# Substitutions in an antibody Fv against a bacterial carrier domain-containing protein

The target is a bacterial carrier domain-containing protein, possibly a single domain of it: MTNEEITGKVQEIFRDVFQAPELVINPEMTANDVDKWDSLTHLTMIARVEEAFGFRFKLKEMVKMKNVGDMLIIINEKVNA

The starting Fv, with heavy (HC) and light (LC) chains each numbered sequentially: VH: QVQLQESGPGLVKPSETLSLTCTVSGFSLSGNTWHWVRQAPGKGLEWLGVILSGGYSLYNTPFTSRLTISVDTSKNQFSLKLSSVTAADTAVYYCARRDARGNVHWGQGTLVTVSS VL: EIVLTQSPDFQSVTPKEKVTITCRASQSVRRFLHWYQQKPDQSPKLLIKHASELASGIPSRFSGSGSGTDFTLTINSLEAEDAATYYCQQTKFFPLTFGQGTKLEIK

Folding the sequences together gives this model.
Amino acid sequence: MTNEEITGKVQEIFRDVFQAPELVINPEMTANDVDKWDSLTHLTMIARVEEAFGFRFKLKEMVKMKNVGDMLIIINEKVNA
Amino acid sequence: QVQLQESGPGLVKPSETLSLTCTVSGFSLSGNTWHWVRQAPGKGLEWLGVILSGGYSLYNTPFTSRLTISVDTSKNQFSLKLSSVTAADTAVYYCARRDARGNVHWGQGTLVTVSS
Amino acid sequence: EIVLTQSPDFQSVTPKEKVTITCRASQSVRRFLHWYQQKPDQSPKLLIKHASELASGIPSRFSGSGSGTDFTLTINSLEAEDAATYYCQQTKFFPLTFGQGTKLEIK
């Protein structure tokens, strides 16, 4: 799966979960950049990513994840391993 | 009409485990967060914890040693176990669904009394 | 933990009056503050989500405002059926927390 395919799927999830149909994700993006990103929508987004790509984040990975870029890297490693 | 229904014993002895189940109808467990909230008689609302359909859960700080929330996707249910109960755990217990849009739907609540 | 402090704890009000209930957060929760109504012997009901968004089926006399630490629920032209206890809740940080509640009674 290419980085473009991964980014596209994550962007669709973000648009739905955060109620932002025009949102364009970028690697530096954090919760402070997105209007509807709270603790609950964060968990919902994580669950949607796990379902979409067929894996589970480890607790250690979740704690280290500082931005969307970190998440895209982890997804790439999980799906292309 | 009723989309979330709490069930379980209404009376629990001190030091035993309180056990409740929330049966969900009309909604998939996935894509939502599933909550337990309680309310002691005449008191305010107290958030206990949350679970996702994949089993990931978080608990309110005072309950981390006594509370377990679990999910059974095959039955479309999630549950609560609270160990070592005292009279202070007497409350109405609610289950609740929060969807991706931030809409919240509550069960009708079930009173659990902790008494000898 | 985020503490939400509501004011007043209790208010006796006359029908048709405007009612204002406040919620103060111990630190910024941005707009992740929600309001619930609970009538006696009933489950809570969502009134306002995200500080100012009216929930489905809620009458337009209810409104919410604020962001950061200071939030207000307003009932414009109170009706008898609005006698209830009102709670704010924040979802910015775990653990999720509720305010202590504001009880409204009709004079």

Every structure and outcome here is a computed prediction, not an experimental measurement.

## HC Tyr56 to Leu

Problem: How does predicted affinity respond to HC Tyr56 to Leu?

Solution: It rises sharply, and this design becomes the running best. Both side chains, in CDR-H2, rest against target Leu43. Elsewhere, HC Leu58 now reaches that same leucine and the HC Ala100 backbone hydrogen-bonds to target Gln19, while LC His50 loses its hydrogen bond to target Lys36. A smaller aliphatic group may let the loop settle better against this hydrophobic helix.

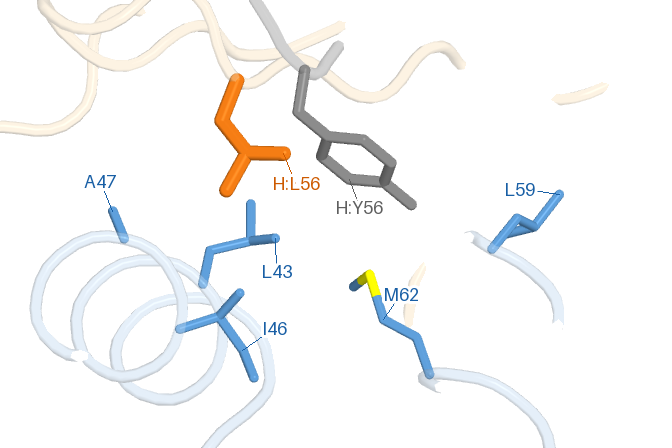
HC Tyr56 (gray) to Leu (orange), with target Leu43, Ile46 and Ala47 in blue. These views use one predicted model apiece and draw its polar contacts as dashes; the description keeps to bonds found in a majority of the models.

## HC Leu58 to Lys; LC Arg30 to Lys, Lys92 to Pro, Phe94 to Met

Problem: Where does a design with these four substitutions rank?

Solution: Far below the running best in predicted binding. Beforehand, HC Leu58 and LC Phe94 share target Leu43, LC Arg30 hydrogen-bonds to target backbone, and LC Lys92 only grazes the surface. The new complex cannot be modelled reliably, and no single substitution can take the blame.

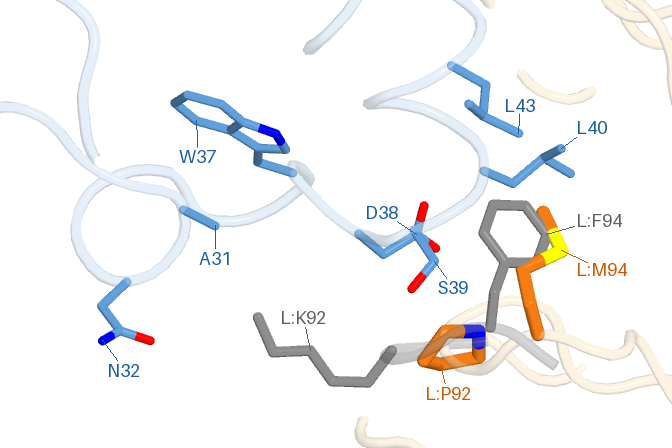
LC Phe94 to Met and Lys92 to Pro, with target Asp38, Ser39, Leu40 and Leu43.

## LC Arg30 to Asn

Problem: Would ordering LC Arg30 to Asn give us a better binder?

Solution: No, it is predicted to be much worse. This CDR-L1 arginine hydrogen-bonds to the backbone of target Ala31 and Val34 and lies against target Asn32. Asparagine holds no lasting contact, probably because it is too short. A new contact between HC Leu56 and target Met62 does not compensate.

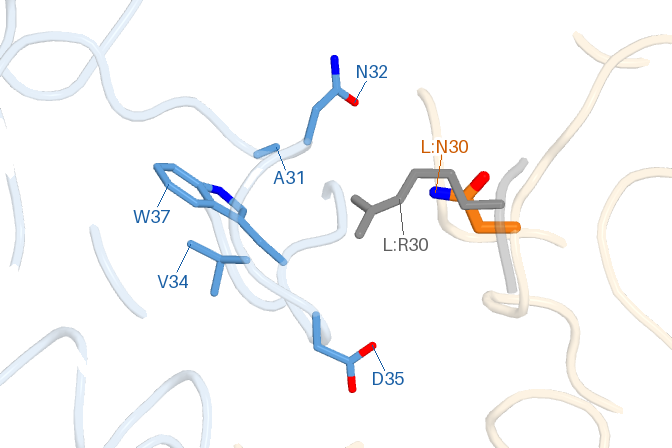
LC Arg30 to Asn, with target Ala31, Asn32 and Val34.

## LC Thr91 to Leu

Problem: How would LC Thr91 to Leu change engagement with the target?

Solution: It greatly weakens predicted engagement. This CDR-L3 threonine hydrogen-bonds to target Asp38, bonds through its backbone to target Ser39, and touches target Leu40. The leucine design yields no trustworthy pose, so we can only infer that a larger side chain without a hydroxyl suits this polar spot poorly.

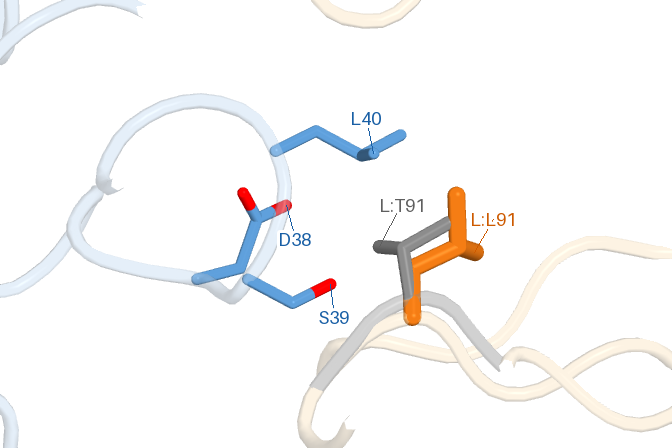
LC Thr91 to Leu, with target Asp38, Ser39 and Leu40.

## HC Val50 to Phe, Gly54 to Lys; LC Thr91 to Asn, Phe93 to Tyr

Problem: Could these four substitutions together boost binding?

Solution: No, predicted binding drops steeply. HC Val50, HC Gly54 and LC Phe93 only brush the target beforehand, and the new design cannot be placed with confidence. Disturbing the hydrogen bonds of LC Thr91 is a plausible cause, but the other three changes may contribute.

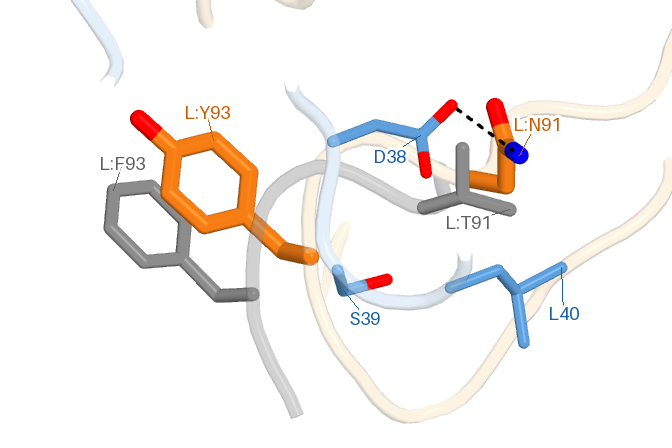
LC Thr91 to Asn and Phe93 to Tyr, with target Asp38, Ser39 and Leu40.

## LC Lys92 to Leu

Problem: What is the predicted effect of LC Lys92 to Leu on binding?

Solution: Negative, and strongly so. The CDR-L3 lysine skims the surface around target Asp38. Leucine sits against that aspartate, but HC Ala100 loses its bond to target Gln19 and LC Arg30 its contact with target Asn32. A positive charge near an acidic residue may help even without close contact.

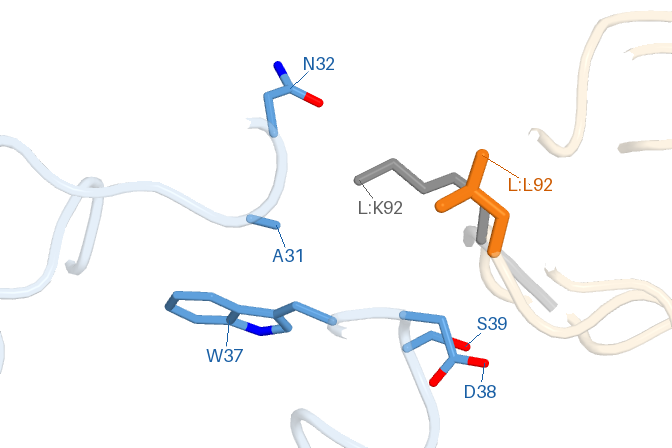
LC Lys92 to Leu, with target Trp37, Asp38 and Ser39.

## HC Asn32 to Ser

Problem: What happens to predicted affinity with HC Asn32 to Ser?

Solution: It falls. The CDR-H1 asparagine has no stable target contact, and serine scarcely reaches target Ala47. Packing on target Leu43 passes from HC Leu56 to HC Thr33 and HC Val50, and HC Ala100 loses its bond to target Gln19. The effect seems indirect, perhaps acting through loop shape.

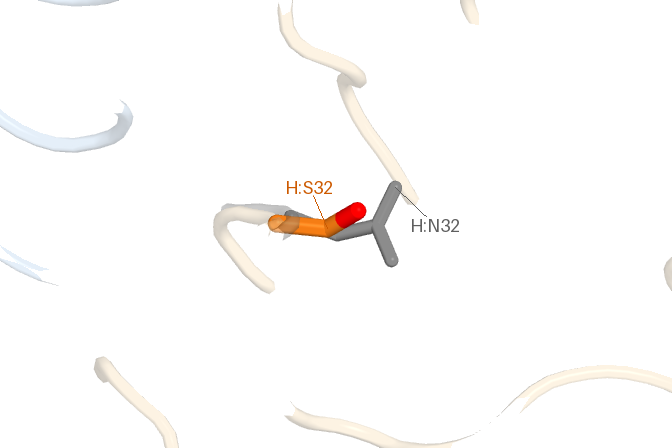
HC Asn32 to Ser, with the old binder laid onto the new pose and no target residue near enough to draw.

## LC Phe32 to Tyr

Problem: How should LC Phe32 to Tyr rank against the running best?

Solution: Far below it in predicted binding. Either CDR-L1 ring lies against target Lys36, Trp37 and Asp38, and tyrosine adds a hydrogen bond to the target Trp37 backbone. However, the pose shifts: although new contacts form, HC Leu56 leaves target Leu43, and hydrogen bonds to target Gln19 and Ala31 disappear. Accommodating the hydroxyl apparently costs more than its bond returns.

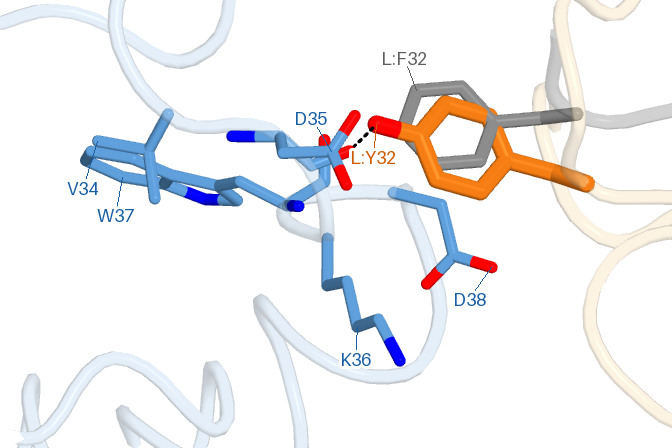
LC Phe32 to Tyr, with target Lys36, Trp37 and Asp38.

## LC Arg30 to His

Problem: Would choosing LC Arg30 to His give us a better binder?

Solution: No, we should expect a far worse one. Histidine still touches target Asn32 but loses the backbone bonds to target Ala31 and Val34. LC Arg31 also ends up near target Lys36, bringing like charges together. As with asparagine, the missing ingredient seems to be arginine's long reach as a hydrogen-bond donor.

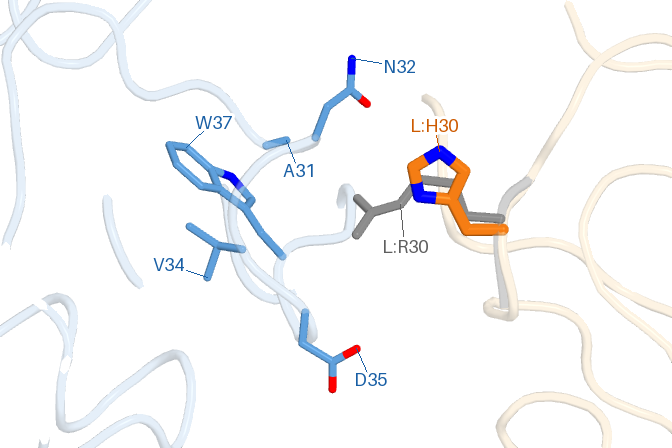
LC Arg30 to His, with target Ala31, Asn32 and Val34.

## LC Phe94 to Tyr

Problem: What does LC Phe94 to Tyr do to engagement?

Solution: Modelled engagement weakens greatly. This CDR-L3 phenylalanine covers target Ser39, Leu40 and Leu43. Tyrosine gains a hydrogen bond to the target Ser39 backbone but gives up target Leu40, suggesting that hydrophobic fit matters more here than an extra polar bond.

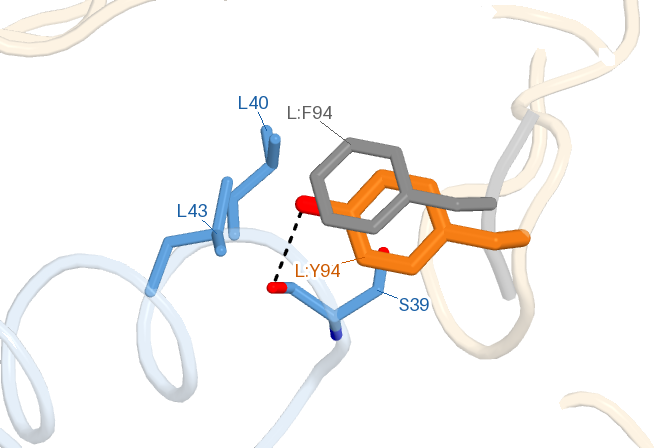
LC Phe94 to Tyr, with target Ser39, Leu40 and Leu43.

## LC Thr91 to His

Problem: Could LC Thr91 to His tighten binding?

Solution: No, predicted binding is much reduced. Histidine preserves the hydrogen bonds to target Asp38 and Ser39 but no longer meets target Leu40, and LC Arg30 slips off target Asn32. Hydrogen bonding alone appears insufficient. Threonine's compact, branched shape probably matters too, which also fits the leucine and asparagine designs.

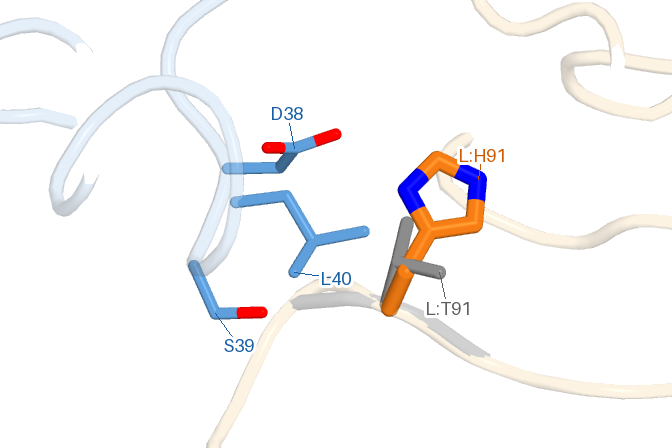
LC Thr91 to His, with target Asp38, Ser39 and Leu40.

## HC Ala100 to Leu

Problem: What is the predicted effect of HC Ala100 to Leu on binding?

Solution: Positive. This design becomes the running best. The CDR-H3 backbone keeps its hydrogen bond to target Gln19, while the longer side chain now reaches target Val17 and Thr44. It likely buries nonpolar surface that alanine leaves uncovered.

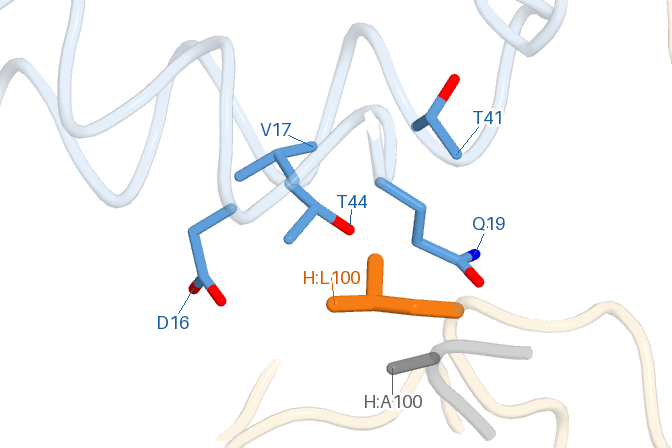
HC Ala100 to Leu, with target Val17, Gln19 and Thr44.

## HC Leu56 to Trp

Problem: Which way does HC Leu56 to Trp move predicted affinity?

Solution: It falls. Tryptophan keeps target Leu43, spreads over target Ile46, Ala47, Glu50 and Met62, and hydrogen-bonds to that glutamate. Yet HC Leu58 loses target Leu43, a contact also absent with the original tyrosine. A bulky aromatic ring here may crowd out its neighbour.

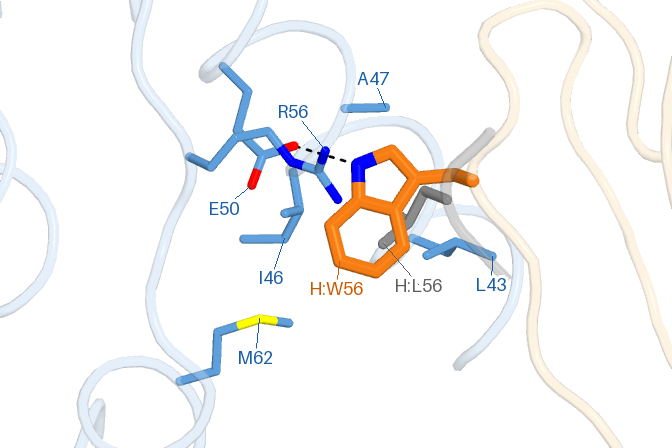
HC Leu56 to Trp, with target Leu43, Ile46, Ala47, Glu50 and Met62.

## HC His35 to Met, Gly54 to Ser, Leu58 to Ala; LC Phe93 to Ser

Problem: Where does this combination rank against the running best?

Solution: Above it in predicted binding, so all four substitutions carry forward. In CDR-H2, the HC Ser54 backbone hydrogen-bonds to target Arg56, which glycine only grazed, while HC Ala58 gives up target Leu43. HC Met35 touches target Leu40 less than histidine did, and LC Ser93 stays peripheral.

Elsewhere, HC Val50 gains contact with target Leu40 as LC Thr91 loses it, and HC Arg98 forms a salt bridge with target Asp38. The new polar bonds may outweigh the lost packing, but no one substitution can be credited.

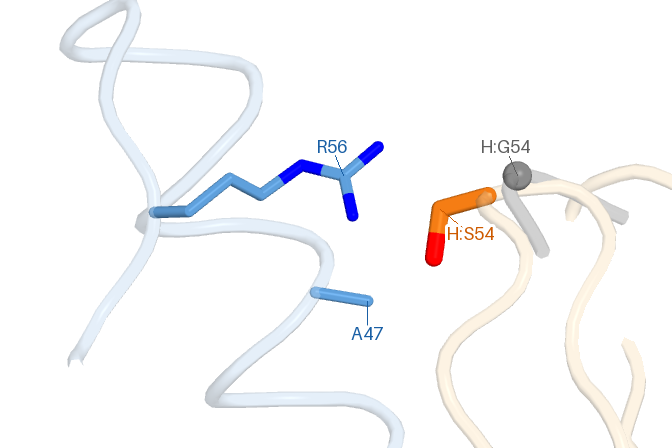
HC Gly54 to Ser, with target Ala47 and Arg56.

## HC Ser54 to Arg

Problem: Would ordering HC Ser54 to Arg improve our binder?

Solution: No, it is predicted to be about equivalent, so the running best keeps serine. Arginine rests against target Glu51, but trades the backbone bond to target Arg56 for a close approach of like charges. HC Leu56 also loses target Ala47. The gain and the losses may roughly cancel.

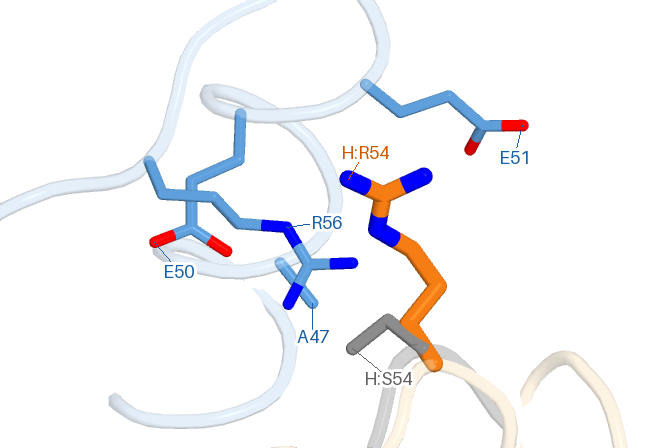
HC Ser54 to Arg, with target Ala47, Glu51 and Arg56.

## What this target wants from a binder

The best design overall carries HC His35 to Met, Gly54 to Ser, Tyr56 to Leu, Leu58 to Ala and Ala100 to Leu, plus LC Phe93 to Ser. Its predicted binding is far better than the start's, and its interface is confidently modelled.

Its sequence: VH: QVQLQESGPGLVKPSETLSLTCTVSGFSLSGNTWMWVRQAPGKGLEWLGVILSSGLSAYNTPFTSRLTISVDTSKNQFSLKLSSVTAADTAVYYCARRDLRGNVHWGQGTLVTVSS VL: EIVLTQSPDFQSVTPKEKVTITCRASQSVRRFLHWYQQKPDQSPKLLIKHASELASGIPSRFSGSGSGTDFTLTINSLEAEDAATYYCQQTKSFPLTFGQGTKLEIK

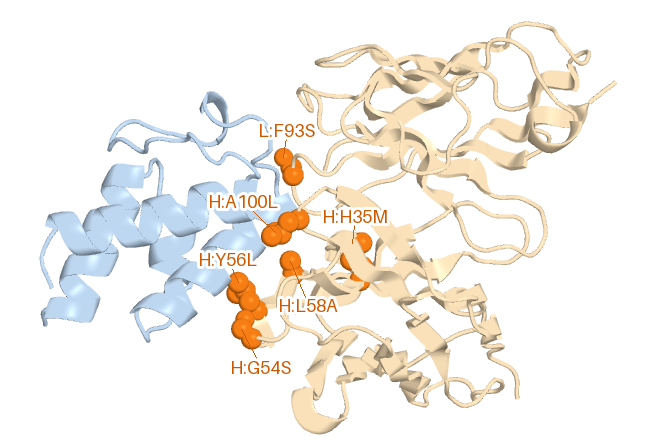
The final complex, with the target pale blue, the binder pale orange and side chains that differ from the start as orange spheres.

On the light chain, the predictions favor a long hydrogen-bond donor, LC Arg30, for the backbone of target Ala31 and Val34, and a compact polar residue, LC Thr91, beside target Asp38 and Ser39. They also favor unadorned aromatic rings at LC Phe32 and LC Phe94, and LC Lys92 over leucine.

On the heavy chain, they favor medium aliphatic side chains: HC Leu56 against target Leu43, Ile46 and Ala47, and HC Leu100 against target Val17 and Thr44. HC position 54 accepts serine or arginine. Salt bridges from HC Arg98 to target Asp38 and from LC Glu53 to target Lys36 are part of the modelled interface, though neither position is varied.

The predictions disfavor shortening LC Arg30, enlarging LC Thr91, adding hydroxyls to the two phenylalanines, or placing an aromatic ring at HC position 56. An extra contact or hydrogen bond can come at the expense of the existing fit, so judge each substitution across the whole interface.